The binder covers a largely helical surface of a DUF2059 domain-containing protein from an unclassified Colwellia. Hydrophobic side chains line this surface, with charged and polar groups scattered among them. The starting design is a 71-residue minibinder that lays two helices across it.

Target sequence: MRIFIFLVLISTSNFASANSSVDAENEGEAVGILFGYLKEVDVYKFMCSKYAPEMKETISRATDDWMNRNNTIVASLLSGLERTPENEVNELLAVAQKTSRNRIILFNKLSKTEQGELCSKMVTGLTEDTVKQKYPLAIKHLSK

Starting design: MKRKREEEEEEDEEDMKEFMKNEFNFLVKLVKNILDNNDNDDDDTRVALTVLERFAKSFEKMYEEFVEEEE

Folding the sequences together gives this model.
């Protein structure tokens, strides 16, 4: 069984998976989904801090607050990664690197206005825990 | 002007390189969050350090391969 490979683009995830936005059917899929989400946050925190510097402090605070509120989920993610075979973790990391590069390329093609809107949407998502609304079963697997 | 595409690609590569340097720091923050919120439970500590070591090795390898491809 493979770790769920997260779908890459913000707009396509809204479009393509409204009904089958999938639910993690097991812990391995939940690990992949949450790791993918955190990697997306990591990439956009970096890009937004650089190209929308007026938002840097707000983004950093929203990220830190999210991790503090969800420390149990993060601990479960790390436990799941530790139990995952090393070759599958390495594959996940390779996919995450390729996806991160694609996100950087796409971000740099956005207009200044579009970049600001994306960064604001990320802050709102972190503040309102929207990942729990989008992937409730993945969160359930990681909230034991 | 007519070299705008190449300049954009160089910016993308520099951004990716800079991101990869900071990627390890993000992982360290995740681990630190776990350690600060758990009263040094031996299992949580062992798990966090194991993941940190595995990812650090993988990140270092991936970063060096990325830089070498640019040469």

Helix 1 of the binder runs from target Y51 and N108, past F46 and D42, to M67 and V74. Helix 2 covers target L78, E82 and L93. All structures and changes in binding described here are computational predictions, not measurements. Each step makes replacements in the binder and is compared with the parent sequence, the best design up to that point.

## Step 1: positions 23, 26, 37 and 50

The variant with E23G, F26Y, N37L and T50R is a poorer predicted binder. G23 trades a salt bridge with target K39 for a backbone hydrogen bond, and L37 loses the packing against target N71. Y26 still rests on target D42, while R50 gains a salt bridge with target E82. Binder D15 also loses its contacts with target M47 and the Y51 hydrogen bond. The losses appear to outweigh the gains.

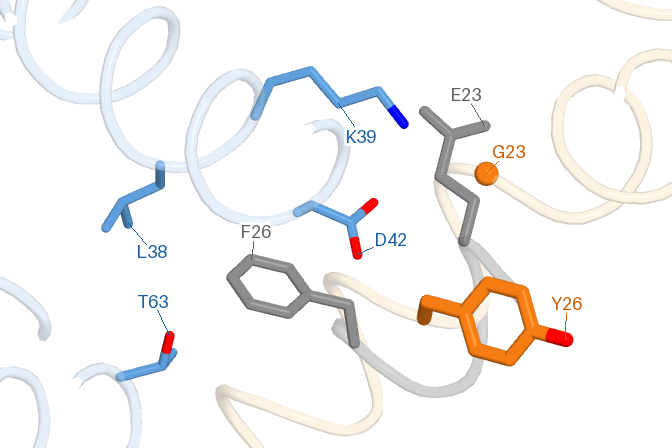
F26Y and E23G near target L38, K39, D42 and T63, with old side chains gray, new ones orange and target residues blue. Only one of the repeated predictions is pictured each time, with dashes for its possible hydrogen bonds; the text follows the consensus of the predictions, so the two can differ.

## Step 2: positions 12, 47, 54 and 66

Combining D12G, V47Y, R54M and F66L gives a far poorer predicted binder. No reliable pose emerges, so the new contacts are unknown. Glycine removes the side chain that reached target I105 and N108, and tyrosine may be too large for the place V47 fills against target L78, S79 and E82.

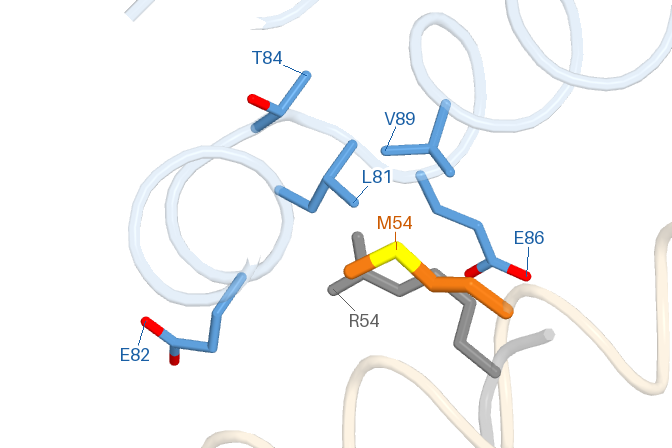
R54M beside target L81, E82, T84, E86 and V89.

## Step 3: position 18

E18Y alone makes a poorer predicted binder. Tyrosine keeps the packing against target F46 but cannot form the glutamate's salt bridge with target K50. That charge pair therefore seems worth more here than an aromatic ring.

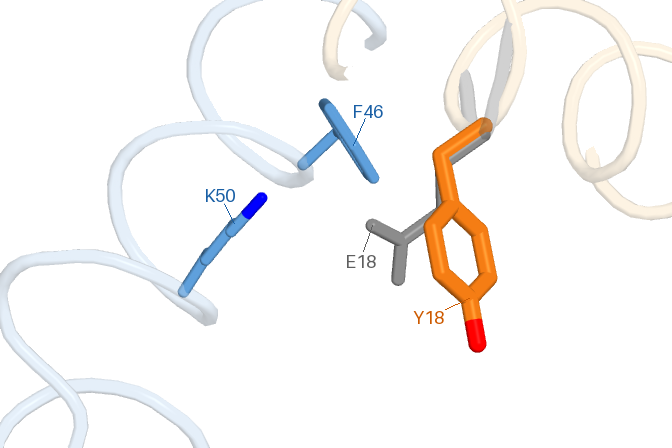
E18Y beside target F46 and K50.

## Step 4: positions 12, 18, 22 and 66

With D12E, E18M, N22D and F66W, the design is a far poorer predicted binder. Its placement on the target is uncertain. Methionine gives up the charge that paired with target K50, echoing step 3, though the other replacements may matter as much.

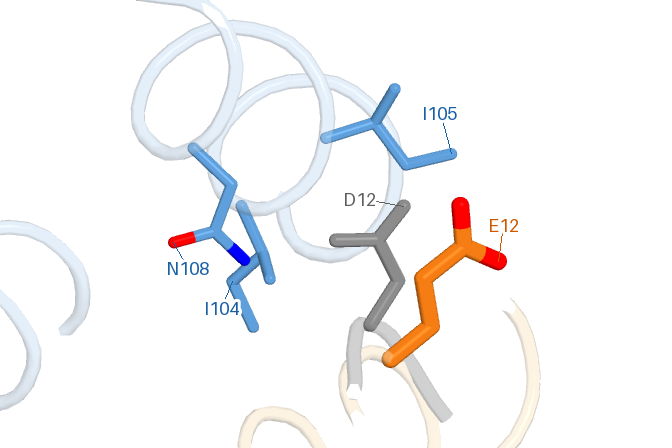
D12E near target I104, I105 and N108, with the variant laid onto the earlier design's pose.

## Step 5: positions 15, 22, 31 and 50

D15A, N22I, V31S and T50V together yield a far poorer predicted binder, with no dependable pose. In the parent sequence, D15 packs against target M47 and Y51, pairs with K50, and hydrogen-bonds to Y51 and N108. Alanine cannot supply those polar links, making it a plausible but unproven cause.

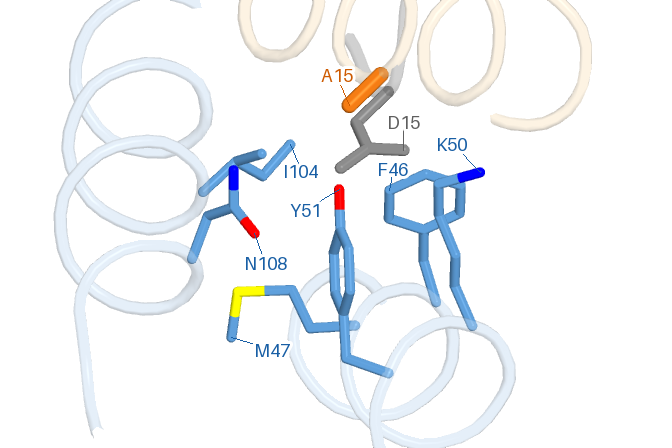
D15A among target F46, M47, K50, Y51, I104 and N108.

## Step 6: position 12

The D12N variant is a better predicted binder and becomes the parent sequence. Asparagine keeps the aspartate's shape without its charge, and still packs against target I105 and hydrogen-bonds to N108. Farther along, binder F26 gains contact with target V41. The unchanged local contacts do not explain the gain, although a neutral amide may be easier to bury beside isoleucine.

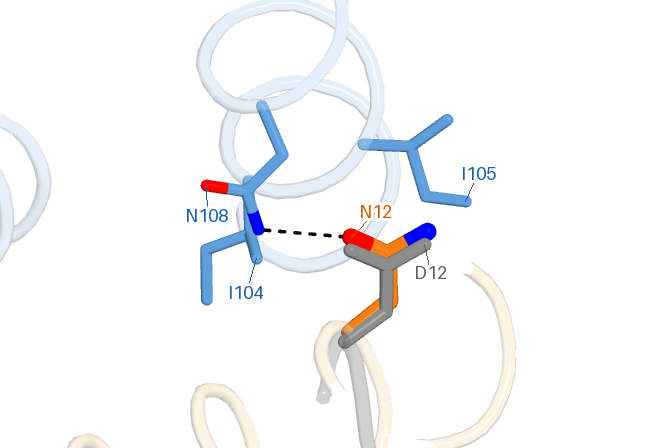
D12N beside target I104, I105 and N108.

## Step 7: positions 15, 19, 44 and 62

Introducing D15F, F19W, D44M and M62Y produces a far poorer predicted binder. F15 packs against target F46, K50 and I104 but forfeits the aspartate's salt bridge and hydrogen bonds, and neighboring binder residues lose polar links too. W19 reaches the same partners as phenylalanine, M44 settles on target A75, and Y62 loses target L93. Added bulk apparently does not compensate for the lost polar network.

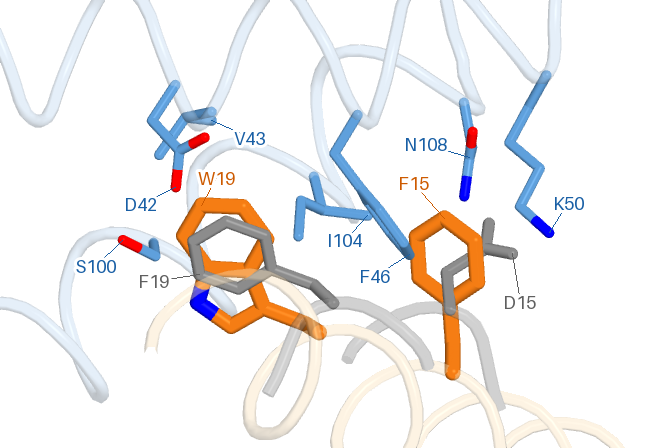
F19W and D15F near target D42, V43, F46, K50, S100, I104 and N108.

## Step 8: positions 12, 18, 33 and 62

The combination of N12W, E18Y, N33L and M62V is a far poorer predicted binder. It cannot be placed with confidence. E18Y is already unfavorable alone, and tryptophan may crowd the site where N12 meets target I105 and N108.

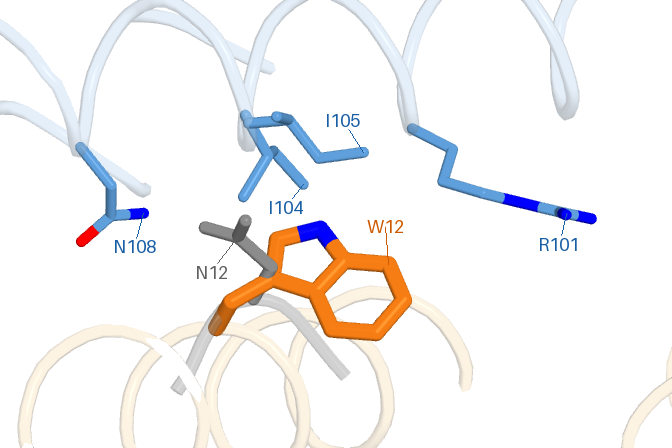
N12W near target R101, I104, I105 and N108.

## Step 9: positions 20, 26, 55 and 58

M20N, F26W, F55Y and S58I result in a far poorer predicted binder. N20 gains a hydrogen bond to target Q97, and I58 packs against target L93. W26 reaches target F35 and bonds to the L38 backbone but leaves V41, T63 and M67, while Y55 loses target F35 and L81. The altered fit of these aromatic rings may be responsible, though neither is tested alone.

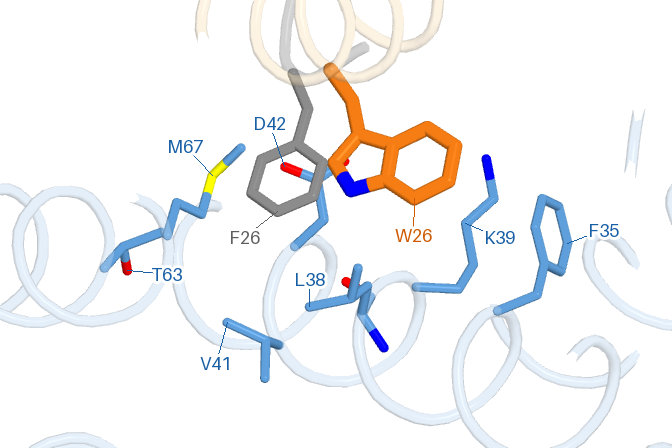
F26W among target F35, L38, K39, V41, D42, T63 and M67.

## Step 10: position 55

On its own, F55I gives a poorer predicted binder. Phenylalanine spans a hydrophobic patch formed by target F35, L81, V89 and L93, whereas isoleucine reaches only V89 and L93. Binder V51 picks up L81, but the patch seems to need the ring's reach as well as its hydrophobicity.

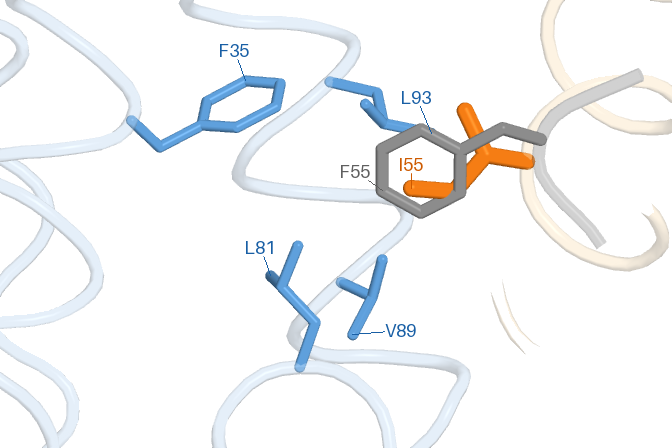
F55I against target F35, L81, V89 and L93.

## Step 11: positions 12, 13, 15 and 55

A design carrying N12E, E13N, D15S and F55Y is a far poorer predicted binder. E12 and S15 both lose their hydrogen bonds to target N108. S15 and N13 form hydrogen bonds in place of salt bridges to target K50 and R101, respectively. Y55 keeps the phenylalanine's partners this time, which suggests that the trouble lies in helix 1.

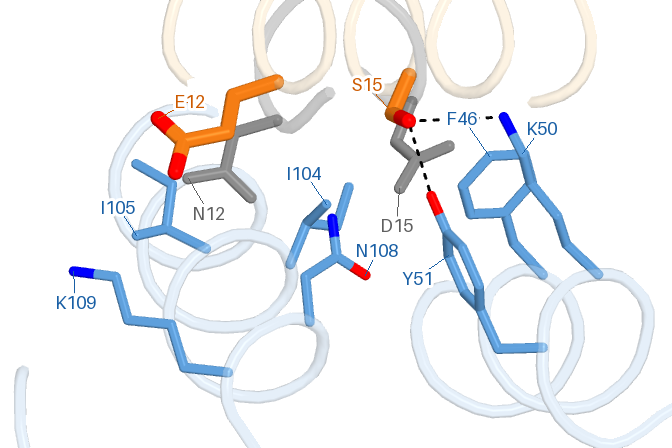
D15S and N12E near target F46, K50, Y51, I104, I105, N108 and K109.

## Step 12: position 11

E11K leaves predicted binding essentially unchanged and is not kept. Lysine exchanges a hydrogen bond to target Y51 for packing against Y51 and N108. Tolerance of a reversed charge suggests that this edge position is permissive.

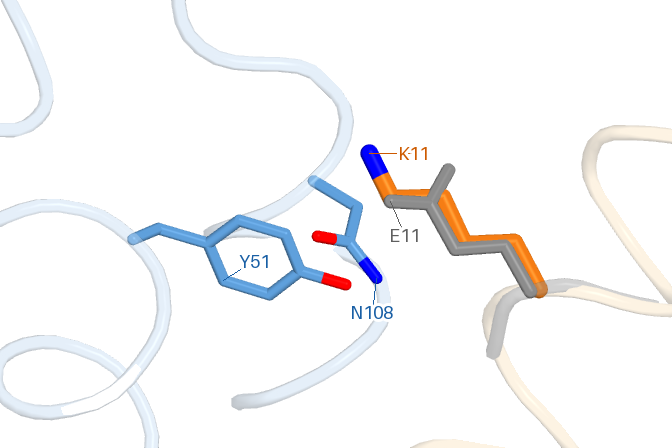
E11K beside target Y51 and N108.

## Step 13: positions 12, 26, 54 and 58

N12T, F26Y, R54Y and S58P make a far poorer predicted binder, for which no trustworthy pose is found. Proline may disrupt helix 2, and tyrosine replaces an arginine that hydrogen-bonded to the backbone of target E82. The individual effects cannot be separated.

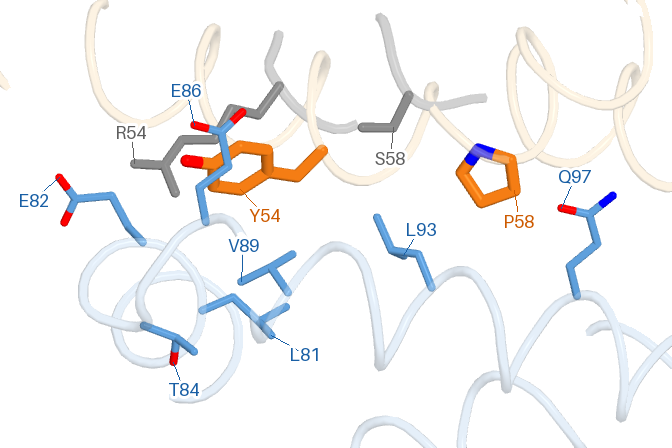
R54Y and S58P near target L81, E82, T84, E86, V89, L93 and Q97.

## Step 14: position 34

The I34V variant is about as good a predicted binder as the parent sequence, which stays in place. Valine retains target V74 and A75 and adds L78, while binder E13 loses its salt bridge with target R101. Either branched side chain appears to suit this hydrophobic patch.

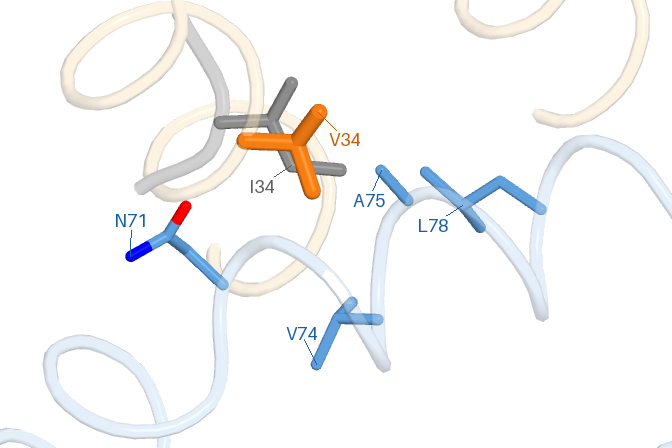
I34V beside target N71, V74, A75 and L78.

## Step 15: position 30

L30V makes no appreciable difference to predicted binding and is set aside. The shorter side chain keeps target M67 but no longer reaches L38 or V74, so those contacts seem dispensable.

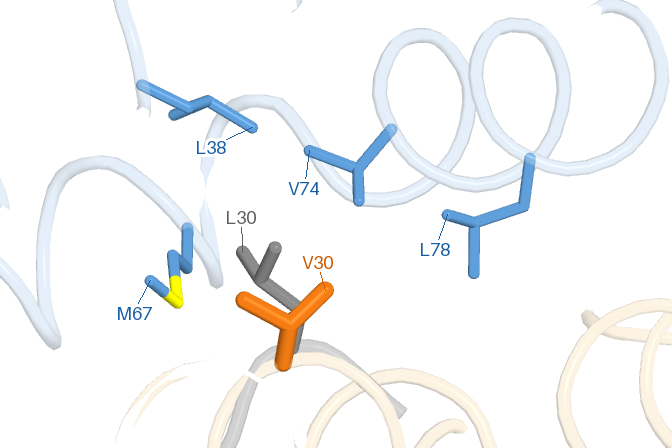
L30V near target L38, M67, V74 and L78.

## Step 16: position 31

With V31A alone, the design is a far poorer predicted binder. Valine only grazes target L78, and alanine makes no consistent contact, a loss too small to explain the result. Binder F26 also loses target V41 and M67, and binder M16 loses target S100. V31 may therefore help hold the binder's helices in position.

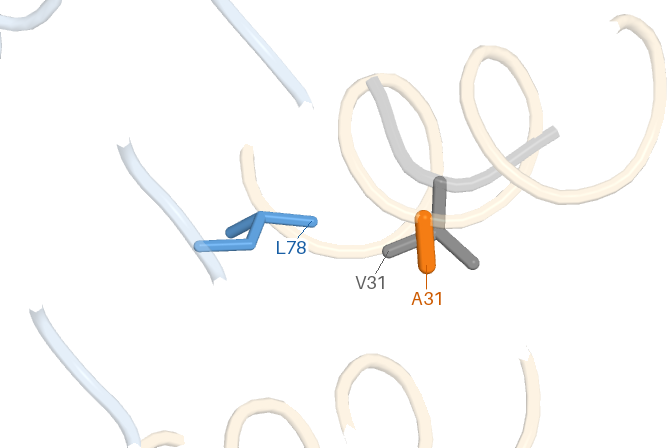
V31A beside target L78.

## Step 17: positions 12, 15, 19 and 33

Together, N12M, D15Y, F19G and N33H give a far poorer predicted binder. Glycine removes the ring that lay among target D42, V43, F46, S100 and I104. The pose shifts, and Y15 occupies part of that site, abandoning target K50, Y51 and N108. M12 also loses N108. New hydrogen bonds from H33 to target N71 and the M67 backbone evidently cannot offset these changes.

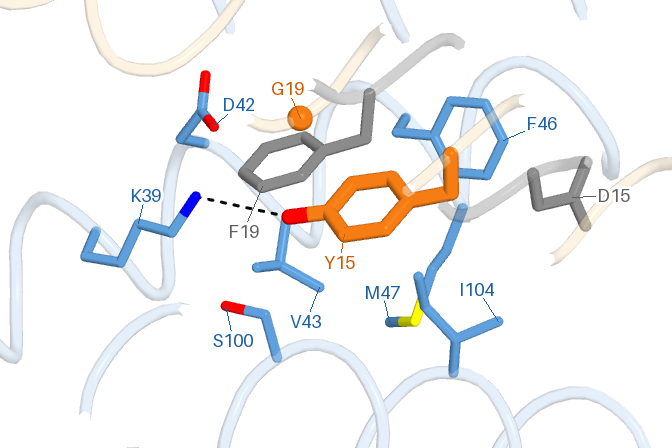
D15Y and F19G near target K39, D42, V43, F46, M47, S100 and I104.

## Step 18: positions 13, 22, 30 and 34

The variant with E13N, N22S, L30V and I34V is a better predicted binder, and all four replacements pass into the parent sequence. N13 hydrogen-bonds to target R101 in place of a salt bridge, and S22 lightly brushes target F46. V30 keeps only target M67, while V34 adds target L78. Each valine is neutral alone, so the gain may come from N13, S22 or the combination. The contacts do not settle which.

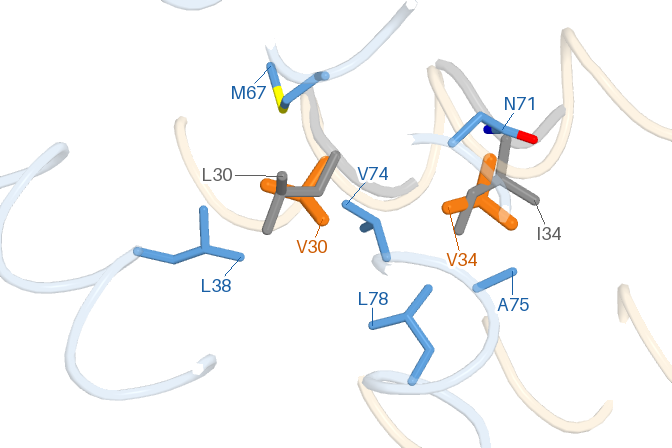
I34V and L30V near target L38, M67, N71, V74, A75 and L78.

## Step 19: positions 20, 47, 50 and 55

M20L, V47H, T50Y and F55I lead to a far poorer predicted binder. L20 packs against target Q97 and Y50 stays on target E82, but H47 loses target L78, and I55 holds only target L93. Thinner hydrophobic packing along helix 2 is a likely cause, consistent with step 10.

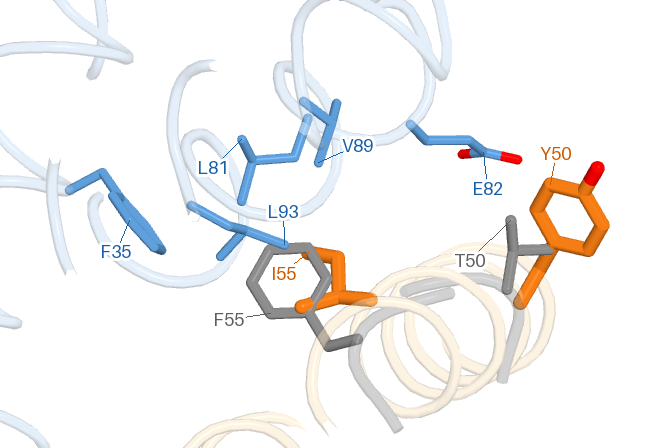
F55I and T50Y near target F35, L81, E82, V89 and L93.

## The final design

The best design is that of step 18, carrying D12N, E13N, N22S, L30V and I34V. It is a far better predicted binder than the starting design, and its interface is modelled with confidence.

Final sequence: MKRKREEEEEENNEDMKEFMKSEFNFLVKVVKNVLDNNDNDDDDTRVALTVLERFAKSFEKMYEEFVEEEE

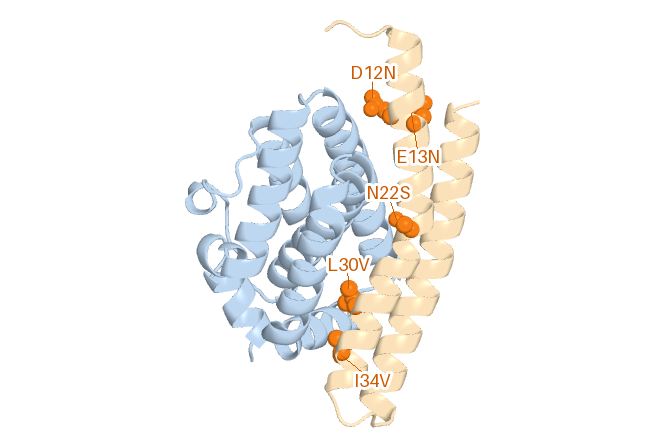
The final complex, with the target pale blue, the binder pale orange and side chains that differ from the start as orange spheres.

## What the target wants from a binder

Near the start of helix 1, the predictions favor precise polar contacts. Asparagine is preferred to aspartate at binder position 12, beside target I105 and N108, and glutamate to tyrosine at 18, opposite target K50. Aspartate at 15 links target K50, Y51 and N108. Every variant lacking it fares much worse, although each carries other replacements.

Elsewhere, the predictions favor well-fitted hydrophobic side chains. Phenylalanine at binder position 55 covers target F35, L81, V89 and L93, and position 31 prefers valine to alanine. Valine suffices at 30 and 34. Binder M16 and F19 against target I104, F26 against target L38 and D42, and V47 and V51 against target L78 also carry the modelled interface, though none is tested alone.

The predictions argue against shrinking positions 31 or 55 and against trading the acidic groups near target K50 for aromatic bulk. With less certainty, they also discourage glycine or proline in the contacting helices.